# Shaping a minibinder against a uracil-DNA glycosylase-like protein

Target sequence: MEQTFEEYIQELRNCTLCKDRLTPAPIFLGNQQSKIVHISQAPSHNVAITQKPFNDASGKKLRETWYQISDELFYNPDNFCFTSIGLCYPGKTKNGGDKQPPAICAKTWLHRTLSWVDNELYILIGAKAANHFFKGQDFADLVFRDQEINGKKALVLPHPSPLNIKWFKNHPEFYQTRVGEIRAEIQMVLEK

Starting binder sequence: QRPPLTPDEAAALAAYRARDADAFDRALQRIEGPDAGNSDAEILRHLDNLIEALGEDQDDNPYV

Backbone model:
């Protein structure tokens, strides 16, 4: 393989595999030296419009409440590689929620992208991302214990969407204790 | 006897039913944000009323 990372990402950003189901606009930010690989379910509509990962209510909660880091640190590609199970905004259901990401997207891109990045930590956001790596395991158990991907620590977070209000009510230990532990792990990695 | 939803609670409920996460967050900020002037106890009461009104609609959450 003669491909460079930049050529690979250009291929990824030009993907049209799902043109019959959605408007292709793949979202990716990161480089080969990103310390943290941050994997979510799919871009929101506003993320697709602005082409800026987590430029939505979920991202505001992540930066301001959970991680408590600046935009400068969060959007620095040396710190975070942002990718997802579905790279494109999947559209709305009849009820107004976002559709599930097409399965072909992660099958085509996710592990190829991971093979390029020499990261120290994985972060998985939401059950869709978590189930990709840890099939058949209880989601709350995955959130409250450190996991491992490719010999490196992996942290599972619930989806930060404000619509996830019932999960947070049912798991008060997340805000009481776990989110602070996750924040400290991120800080340790970024301070290296 | 339960009082009717406040305007802020009703706005949040409508945004949730529309699966409009940005509108829902804005409605929540009118309840729990620093400019709302609510005590911690008032915030918890508003959120409990909202979650009760959501009922089984929460079970179709595409994000967990």
């Amino acid at each position: 393989m003669e491909q460079t990372f930049e050529e690979y990402i250009q291929e990824l950003r030009n993907c049209t595999l799902c043109k019959d189901r959605l408007t292709p606009a793949p979202i990716f930010l990161g480089n080969q030296q990103s310390k943290i690989v941050h994997i979510s379910q799919a871009p929101s509509h506003n993320v697709a419009i602005t082409q800026k990962p987590f430029n939505d209510a979920s991202g505001k909660k992540l930066r301001e409440t959970w991680y408590q880091i600046s935009d400068e640190l969060f959007y620095n590609p040396d710190n975070f590689c942002f990718t997802s199970i579905g790279l494109c905004y999947p559209g709305k259901t009849k009820n107004g929620g976002d559709k599930q990401p097409p399965a072909i997207c992660a099958k085509t891109w996710l592990h190829r992208t991971l093979s390029w990045v020499d990261n120290e930590l994985y972060i998985l956001i939401g059950a869709k991302a978590a189930n990709h790596f840890f099939k058949g395991q209880d989601f709350a158990d995955l959130v409250f214990r450190d996991q491992e991907i490719n010999g490196k620590k992996a942290l599972v977070l619930p989806h930060p969407s404000p619509l996830n209000i019932k999960w947070f009510k049912n798991h008060p230990e997340f805000y009481q204790t776990r989110v602070g532990e996750i924040r400290a792990e991120i800080q340790m990695v970024l301070e290296k | 006897q339960r009082p009717p939803l406040t305007p802020d609670e009703a706005a949040a409920l409508a945004a949730y039913r529309a699966r409009d996460a940005d509108a829902f967050d804005r409605a929540l900020q009118r309840i729990e944000g620093p400019d709302a002037g609510n005590s911690d106890a008032e915030i918890l009461r508003h959120l409990d009323n909202l979650i009760e009104a959501l009922g089984e609609d929460q079970d179709d959450n595409p994000y967990v």

The target is a uracil-DNA glycosylase-like domain-containing protein, or possibly one domain of it. The site centres on a target loop bearing P162, L163 and N164, which runs into a helix carrying I165, K166, W167 and K169, so hydrophobic side chains lie close to positive charges. The target's A57, A127, F139 and the loop from K92 to G97 flank this stretch.

The 64-residue binder starts with Y16, R19, A21, F24 and D25 gathered around the target's P162 and L163. Its third helix reaches target K169, and its tail runs past target K166 and N164 to A127 and F139. All structures and binding effects here are computed predictions, and experiments might show something different.

## Helix 2 and the hydrophobic patch

Step 1 combines F to I at position 24 with Q to H at position 58, and scores far below the starting design. Originally, F24 in binder helix 2 rests on the target's P162, L163 and I165, while Q58 in the tail lies against target K166. The variant cannot be placed reliably, and this pair alone does not tell us which change is responsible.

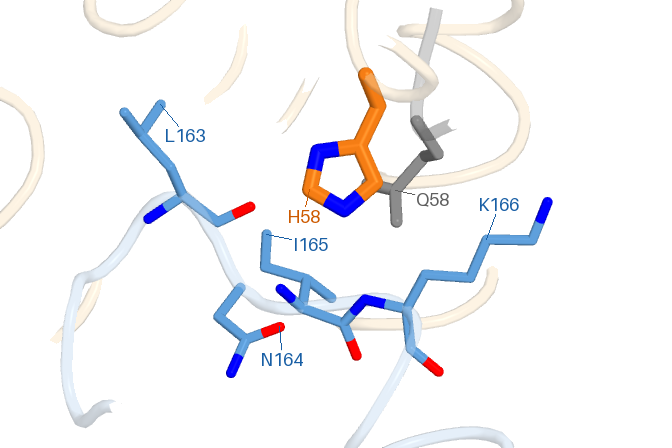
Q to H at position 58 beside target L163, N164, I165 and K166, with the old side chain gray, the new one orange and target residues blue. Throughout, dashed lines are the polar contacts of just the one model drawn; the text counts only contacts that most of the models share.

Step 2 makes F to I at position 24 by itself. Predicted binding is greatly reduced, again with no dependable pose, so this change suffices for a large loss. Isoleucine is hydrophobic too, but being shorter and branched near the backbone, it probably cannot cover target P162, L163 and I165 as the flat ring does.

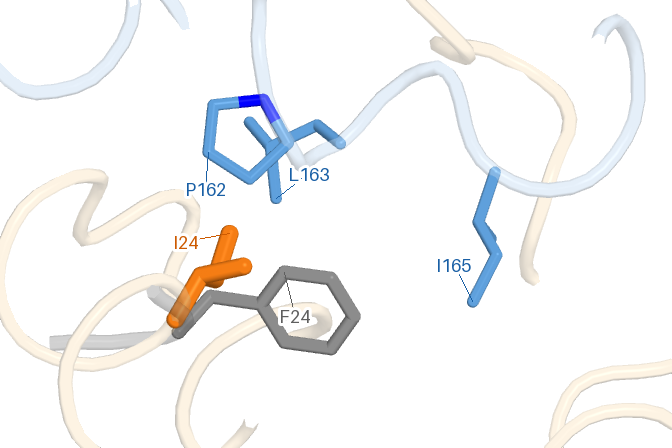
F to I at position 24, laid onto the earlier design's pose, with target P162, L163 and I165.

In step 3, L to V at position 28 is predicted to be harmless, though no gain. Neither side chain at this helix 2 position keeps a consistent hold on the target, which may be why trimming is tolerated. A backbone hydrogen bond between binder V64 and target A127 disappears without evident cost. The starting design remains the current lead.

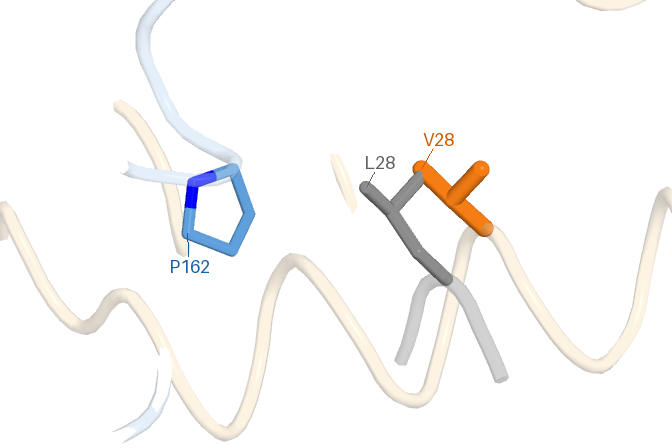
L to V at position 28, shown with target P162.

## The rim of the patch

Step 4, I to K at position 51, scores below the current lead. The isoleucine, in binder helix 3, leans on target K169, presumably along the hydrocarbon part of that side chain. A lysine would bring like charges together, a plausible penalty, although the variant's placement is too uncertain to confirm it.

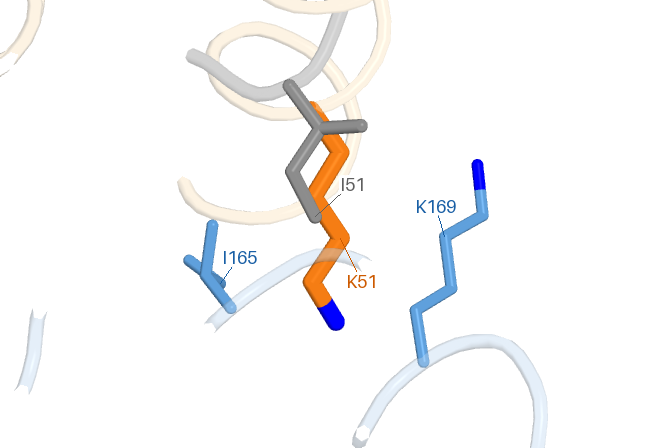
I to K at position 51 near target I165 and K169.

Step 5 pairs A to Q at position 10 with R to G at position 19, and is predicted to be very harmful. A10, in binder helix 1, has no persistent target contact, whereas R19, in the following loop, lies across target G96, G97 and L163. Losing that long side chain is the natural suspect, but the changes are not separated and no trustworthy complex emerges.

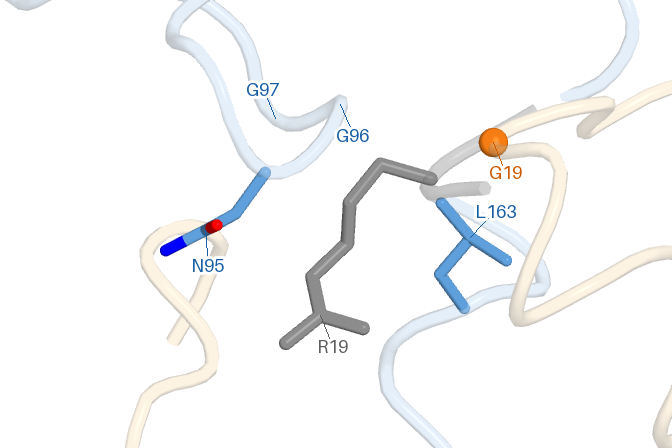
R to G at position 19, with target N95, G96, G97 and L163.

With R to T at position 19 alone, step 6 scores far below the current lead and has no well-defined pose. Threonine probably lacks the reach to meet target G96, G97 and L163 as arginine does, and its branching may strain the binder loop. In this background, at least, the position is sensitive.

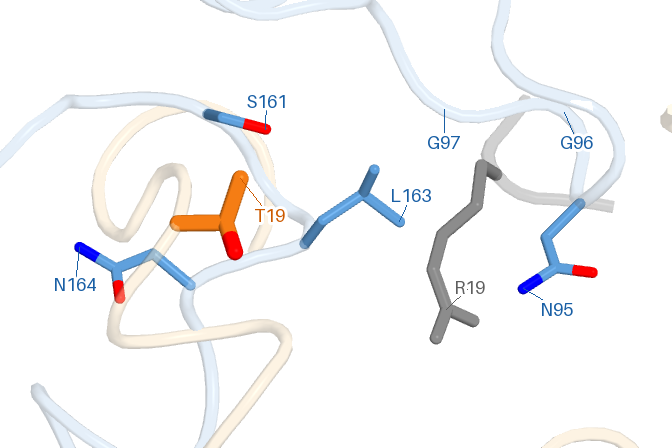
R to T at position 19, overlaid on the earlier design's pose, with target residues including G96, G97 and L163.

Step 7 changes D to R at position 22, and predicted binding is reduced. The aspartate in binder helix 2 hydrogen bonds to the backbone of target A57, while arginine finds no lasting partner. A short hydrogen bond acceptor has become a long donor, which likely cannot serve the same backbone group.

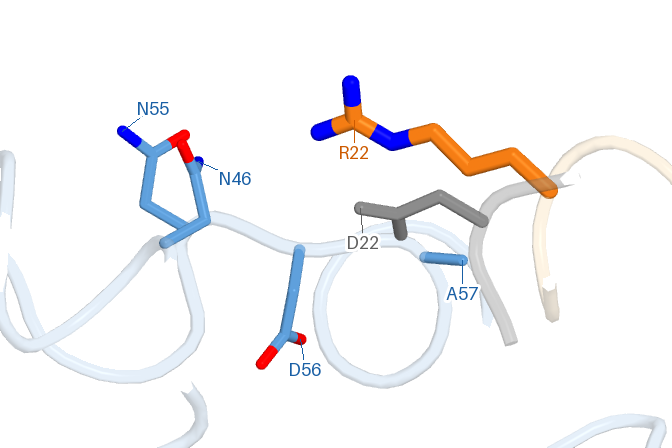
D to R at position 22 near target N46, N55, D56 and A57.

Step 8 brings together D to I at position 25 and V to T at position 64, a combination predicted to be harmful. Binder D25 sits against target P162. The binder's terminal V64 nestles against target A127 and F139 and makes backbone hydrogen bonds with A127 and H159. Threonine would put a hydroxyl into that hydrophobic contact, and isoleucine might fit poorly beside the proline. Without a reliable pose, either could be responsible.

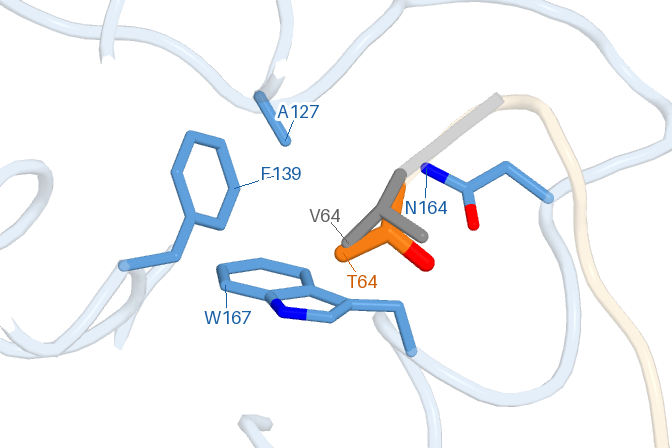
V to T at position 64 among target A127, F139, N164 and W167.

## Along the target from P162 to W167

In step 9, G to D at position 55 scores above the current lead. Glycine at this helix 3 position offers the target no regular contact, but aspartate forms a salt bridge with target K166. That charge pairing is the likely benefit, and replacing a flexible glycine may also steady the helix. D55 is carried forward in the new current lead.

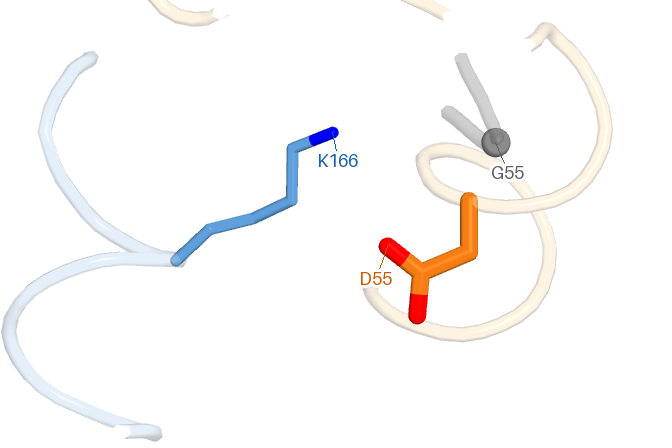
G to D at position 55, shown with target K166.

Step 10 makes F to Y at position 24, and predicted binding is sharply reduced. The ring that covers target P162, L163 and I165 gains only a hydroxyl, yet the binder no longer settles convincingly on the site. There may be neither room nor a polar partner for that group. Together with the isoleucine result, this suggests that both shape and hydrophobicity matter here.

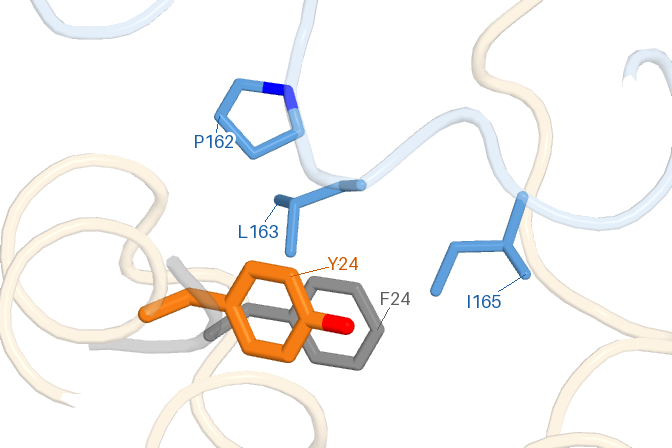
F to Y at position 24 beside target P162, L163 and I165.

Step 11, N to D at position 61, leaves predicted binding essentially unchanged. In the binder's tail, asparagine hydrogen bonds to target N164. Aspartate instead lies against target N164 and K166 and bonds to the backbone of K166 and W167. Nearby, binder P62 meets target L163, and binder V64 gains a backbone hydrogen bond to target N164 while losing its packing against A127. The exchanges seem to cancel, and the change is not kept.

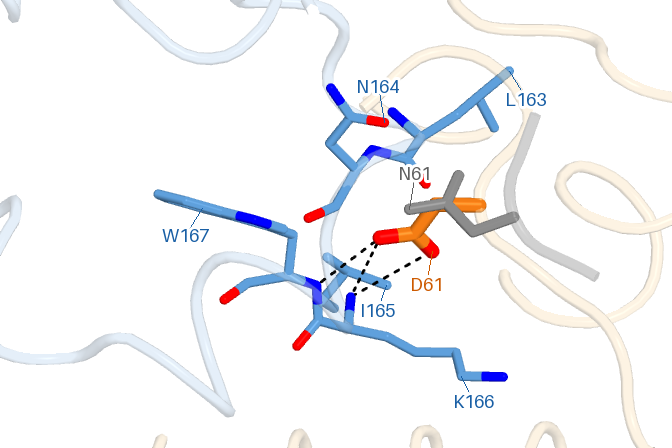
N to D at position 61 alongside the target stretch from L163 to W167.

## The K92 loop and the surfaces around L163 and K166

Step 12 combines R to G at position 19 with L to I at position 54. Predicted binding is improved, and both changes enter the current lead. Binder position 19 gives up its contacts with target G96, G97 and L163, and its backbone now hydrogen bonds to target K92. In binder helix 3, leucine rests on target K166, whereas isoleucine only grazes I165 and K166.

Glycine may let the loop adopt a shape that threonine cannot. Yet the same glycine is part of a large loss in step 5, where the binder has Q10 and lacks both I54 and D55. Context appears to matter, and neither change can take the credit alone.

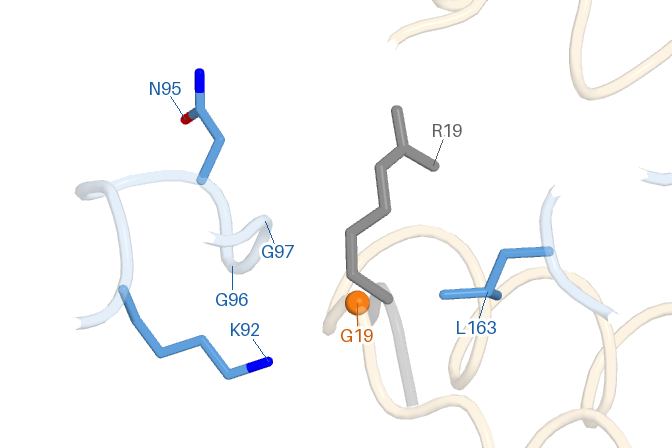
R to G at position 19, with target K92, N95, G96, G97 and L163.

In step 13, A to V at position 21 is predicted to be harmful. Alanine in binder helix 2 touches target L163, and valine reaches P162 as well, but the hydrogen bond from binder G19 to target K92 is lost. The extra bulk may nudge the adjoining loop out of place, so more contact need not mean a better fit.

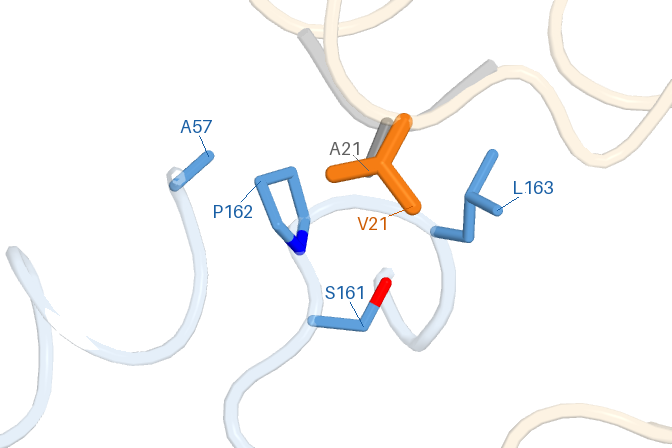
A to V at position 21 near target A57, S161, P162 and L163.

Step 14 returns to N to D at position 61, which now scores below the current lead. The hydrogen bond to target N164 gives way to glancing contacts with N164, K166 and W167. Backbone hydrogen bonds from binder G19 to target K92 and from binder D59 to target K166 also go. The compensating bonds of step 11 do not appear, which may explain why the same change is costly in this background.

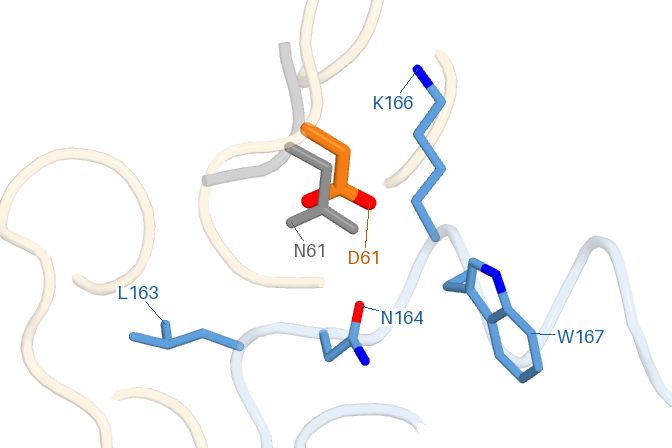
N to D at position 61, with target L163, N164, K166 and W167.

## The faces opposite P162 and K169

Step 15 joins D to N at position 25 with I to R at position 51, and predicted binding is greatly reduced. Asparagine stays against target P162, which binder A21 now also touches. Arginine keeps the contact with target K169 but loses isoleucine's contact with I165, and binder V64 parts from target W167. As in step 4, a positive charge beside K169 looks unfavorable, though the change at position 25 may share the blame.

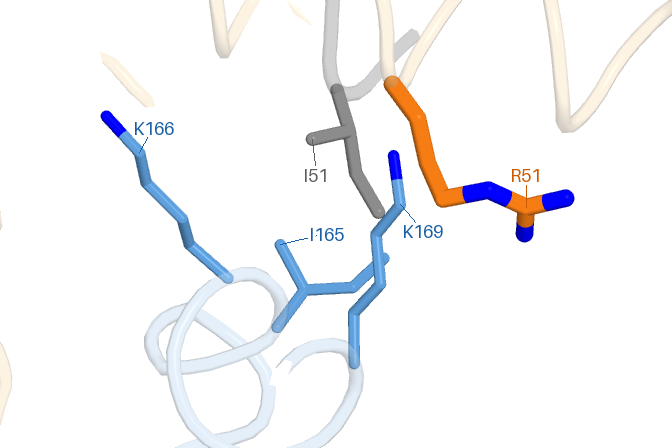
I to R at position 51 near target I165, K166 and K169.

Step 16, D to Y at position 25, scores below the current lead. Tyrosine still meets target P162, and new contacts form between binder D40 and target Y175 and between binder L44 and target I165 and F168. Meanwhile binder G19 loses its bond to target K92. The large ring may tilt the binder, gaining surface on one side at the expense of the other.

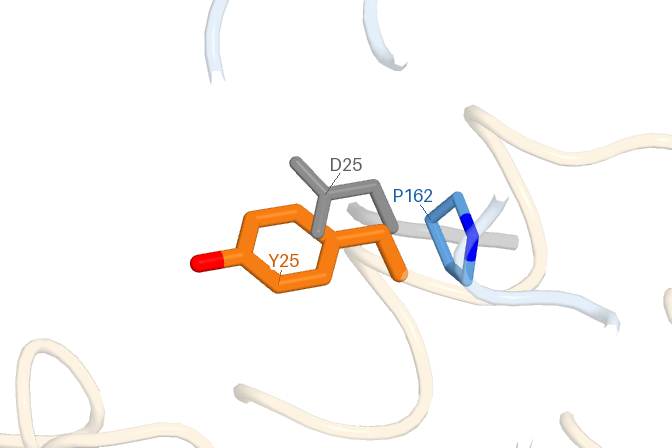
D to Y at position 25 beside target P162.

Step 17 makes A to Y at position 21 and F to M at position 24, and the pair is predicted to be very harmful. Both original binder residues bear on target L163, with F24 also covering P162 and I165. The variant has no credible pose to inspect. Crowding at position 21 and loss of the ring at position 24 would each fit the earlier results, but their shares cannot be separated.

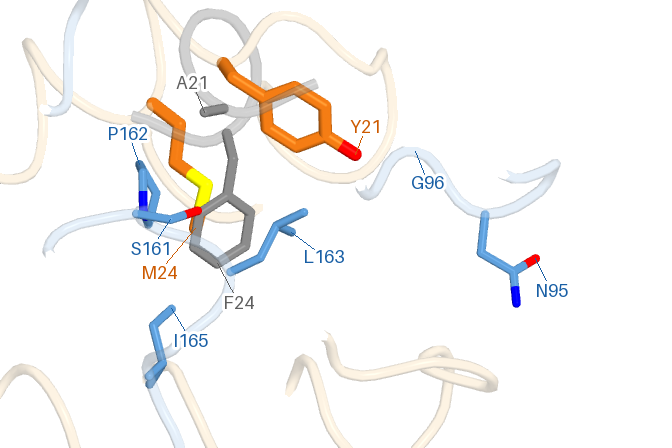
A to Y at position 21 and F to M at position 24, with target residues including P162, L163 and I165.

## The tail beside K166

In step 18, D to P at position 59 is predicted to be helpful, and it is kept. Both residues hydrogen bond to target K166 through the binder's backbone, so the contacts do not explain the gain. Proline restricts backbone rotation and may hold the tail closer to its bound shape.

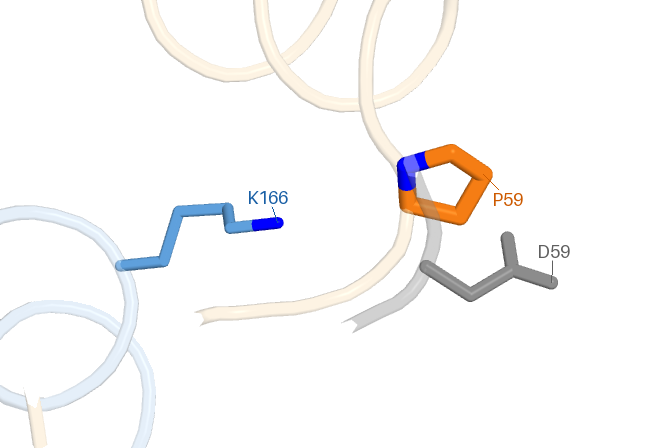
D to P at position 59, shown with target K166.

## What this target wants from a binder

The best design overall carries G19, I54, D55 and P59. It scores far above the start, and its interface is predicted with confidence.

Final binder sequence: QRPPLTPDEAAALAAYRAGDADAFDRALQRIEGPDAGNSDAEILRHLDNLIEAIDEDQPDNPYV

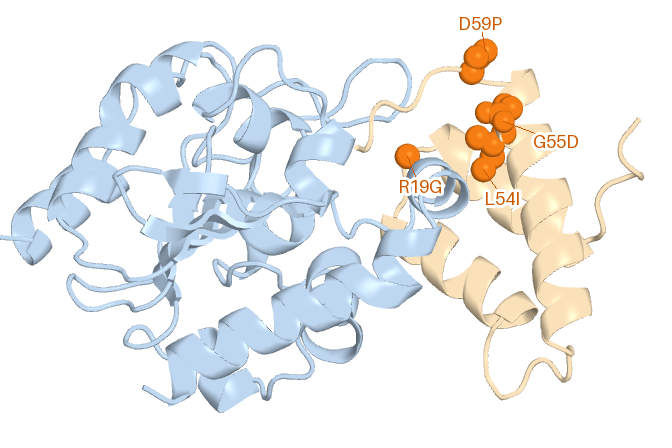
The whole final complex, with the target pale blue, the binder pale orange and side chains that differ from the start as orange spheres.

The predictions favor a closely fitted hydrophobic centre over target P162, L163 and I165. Phenylalanine at binder position 24 is preferred to every alternative tried, supported by Y16, a small alanine at 21, D25 and L28. Aspartate is also preferred to arginine at binder position 22.

Toward the target's lysines, the favored binder combines acidic and hydrophobic side chains: D55 pairs with target K166, D48 with target K169, I51 lies on target I165 and K169, and I54 meets K166. In the tail, the backbone of binder Q58, P59 and D60 bonds to target K166, and N61 bonds to target N164. Binder Y63 covers target L163 and N164, while V64 sits against target A127, F139 and W167.

The predictions argue against a branched or hydroxyl-bearing replacement at binder position 24, added bulk at 21 or 25, and positive charge at 22 or 51. Glycine at 19 is favored only in the company of I54 and D55 among the designs tried, and aspartate at 61 ranges from harmless to harmful, so loop changes are best judged afresh whenever the rest of the binder changes.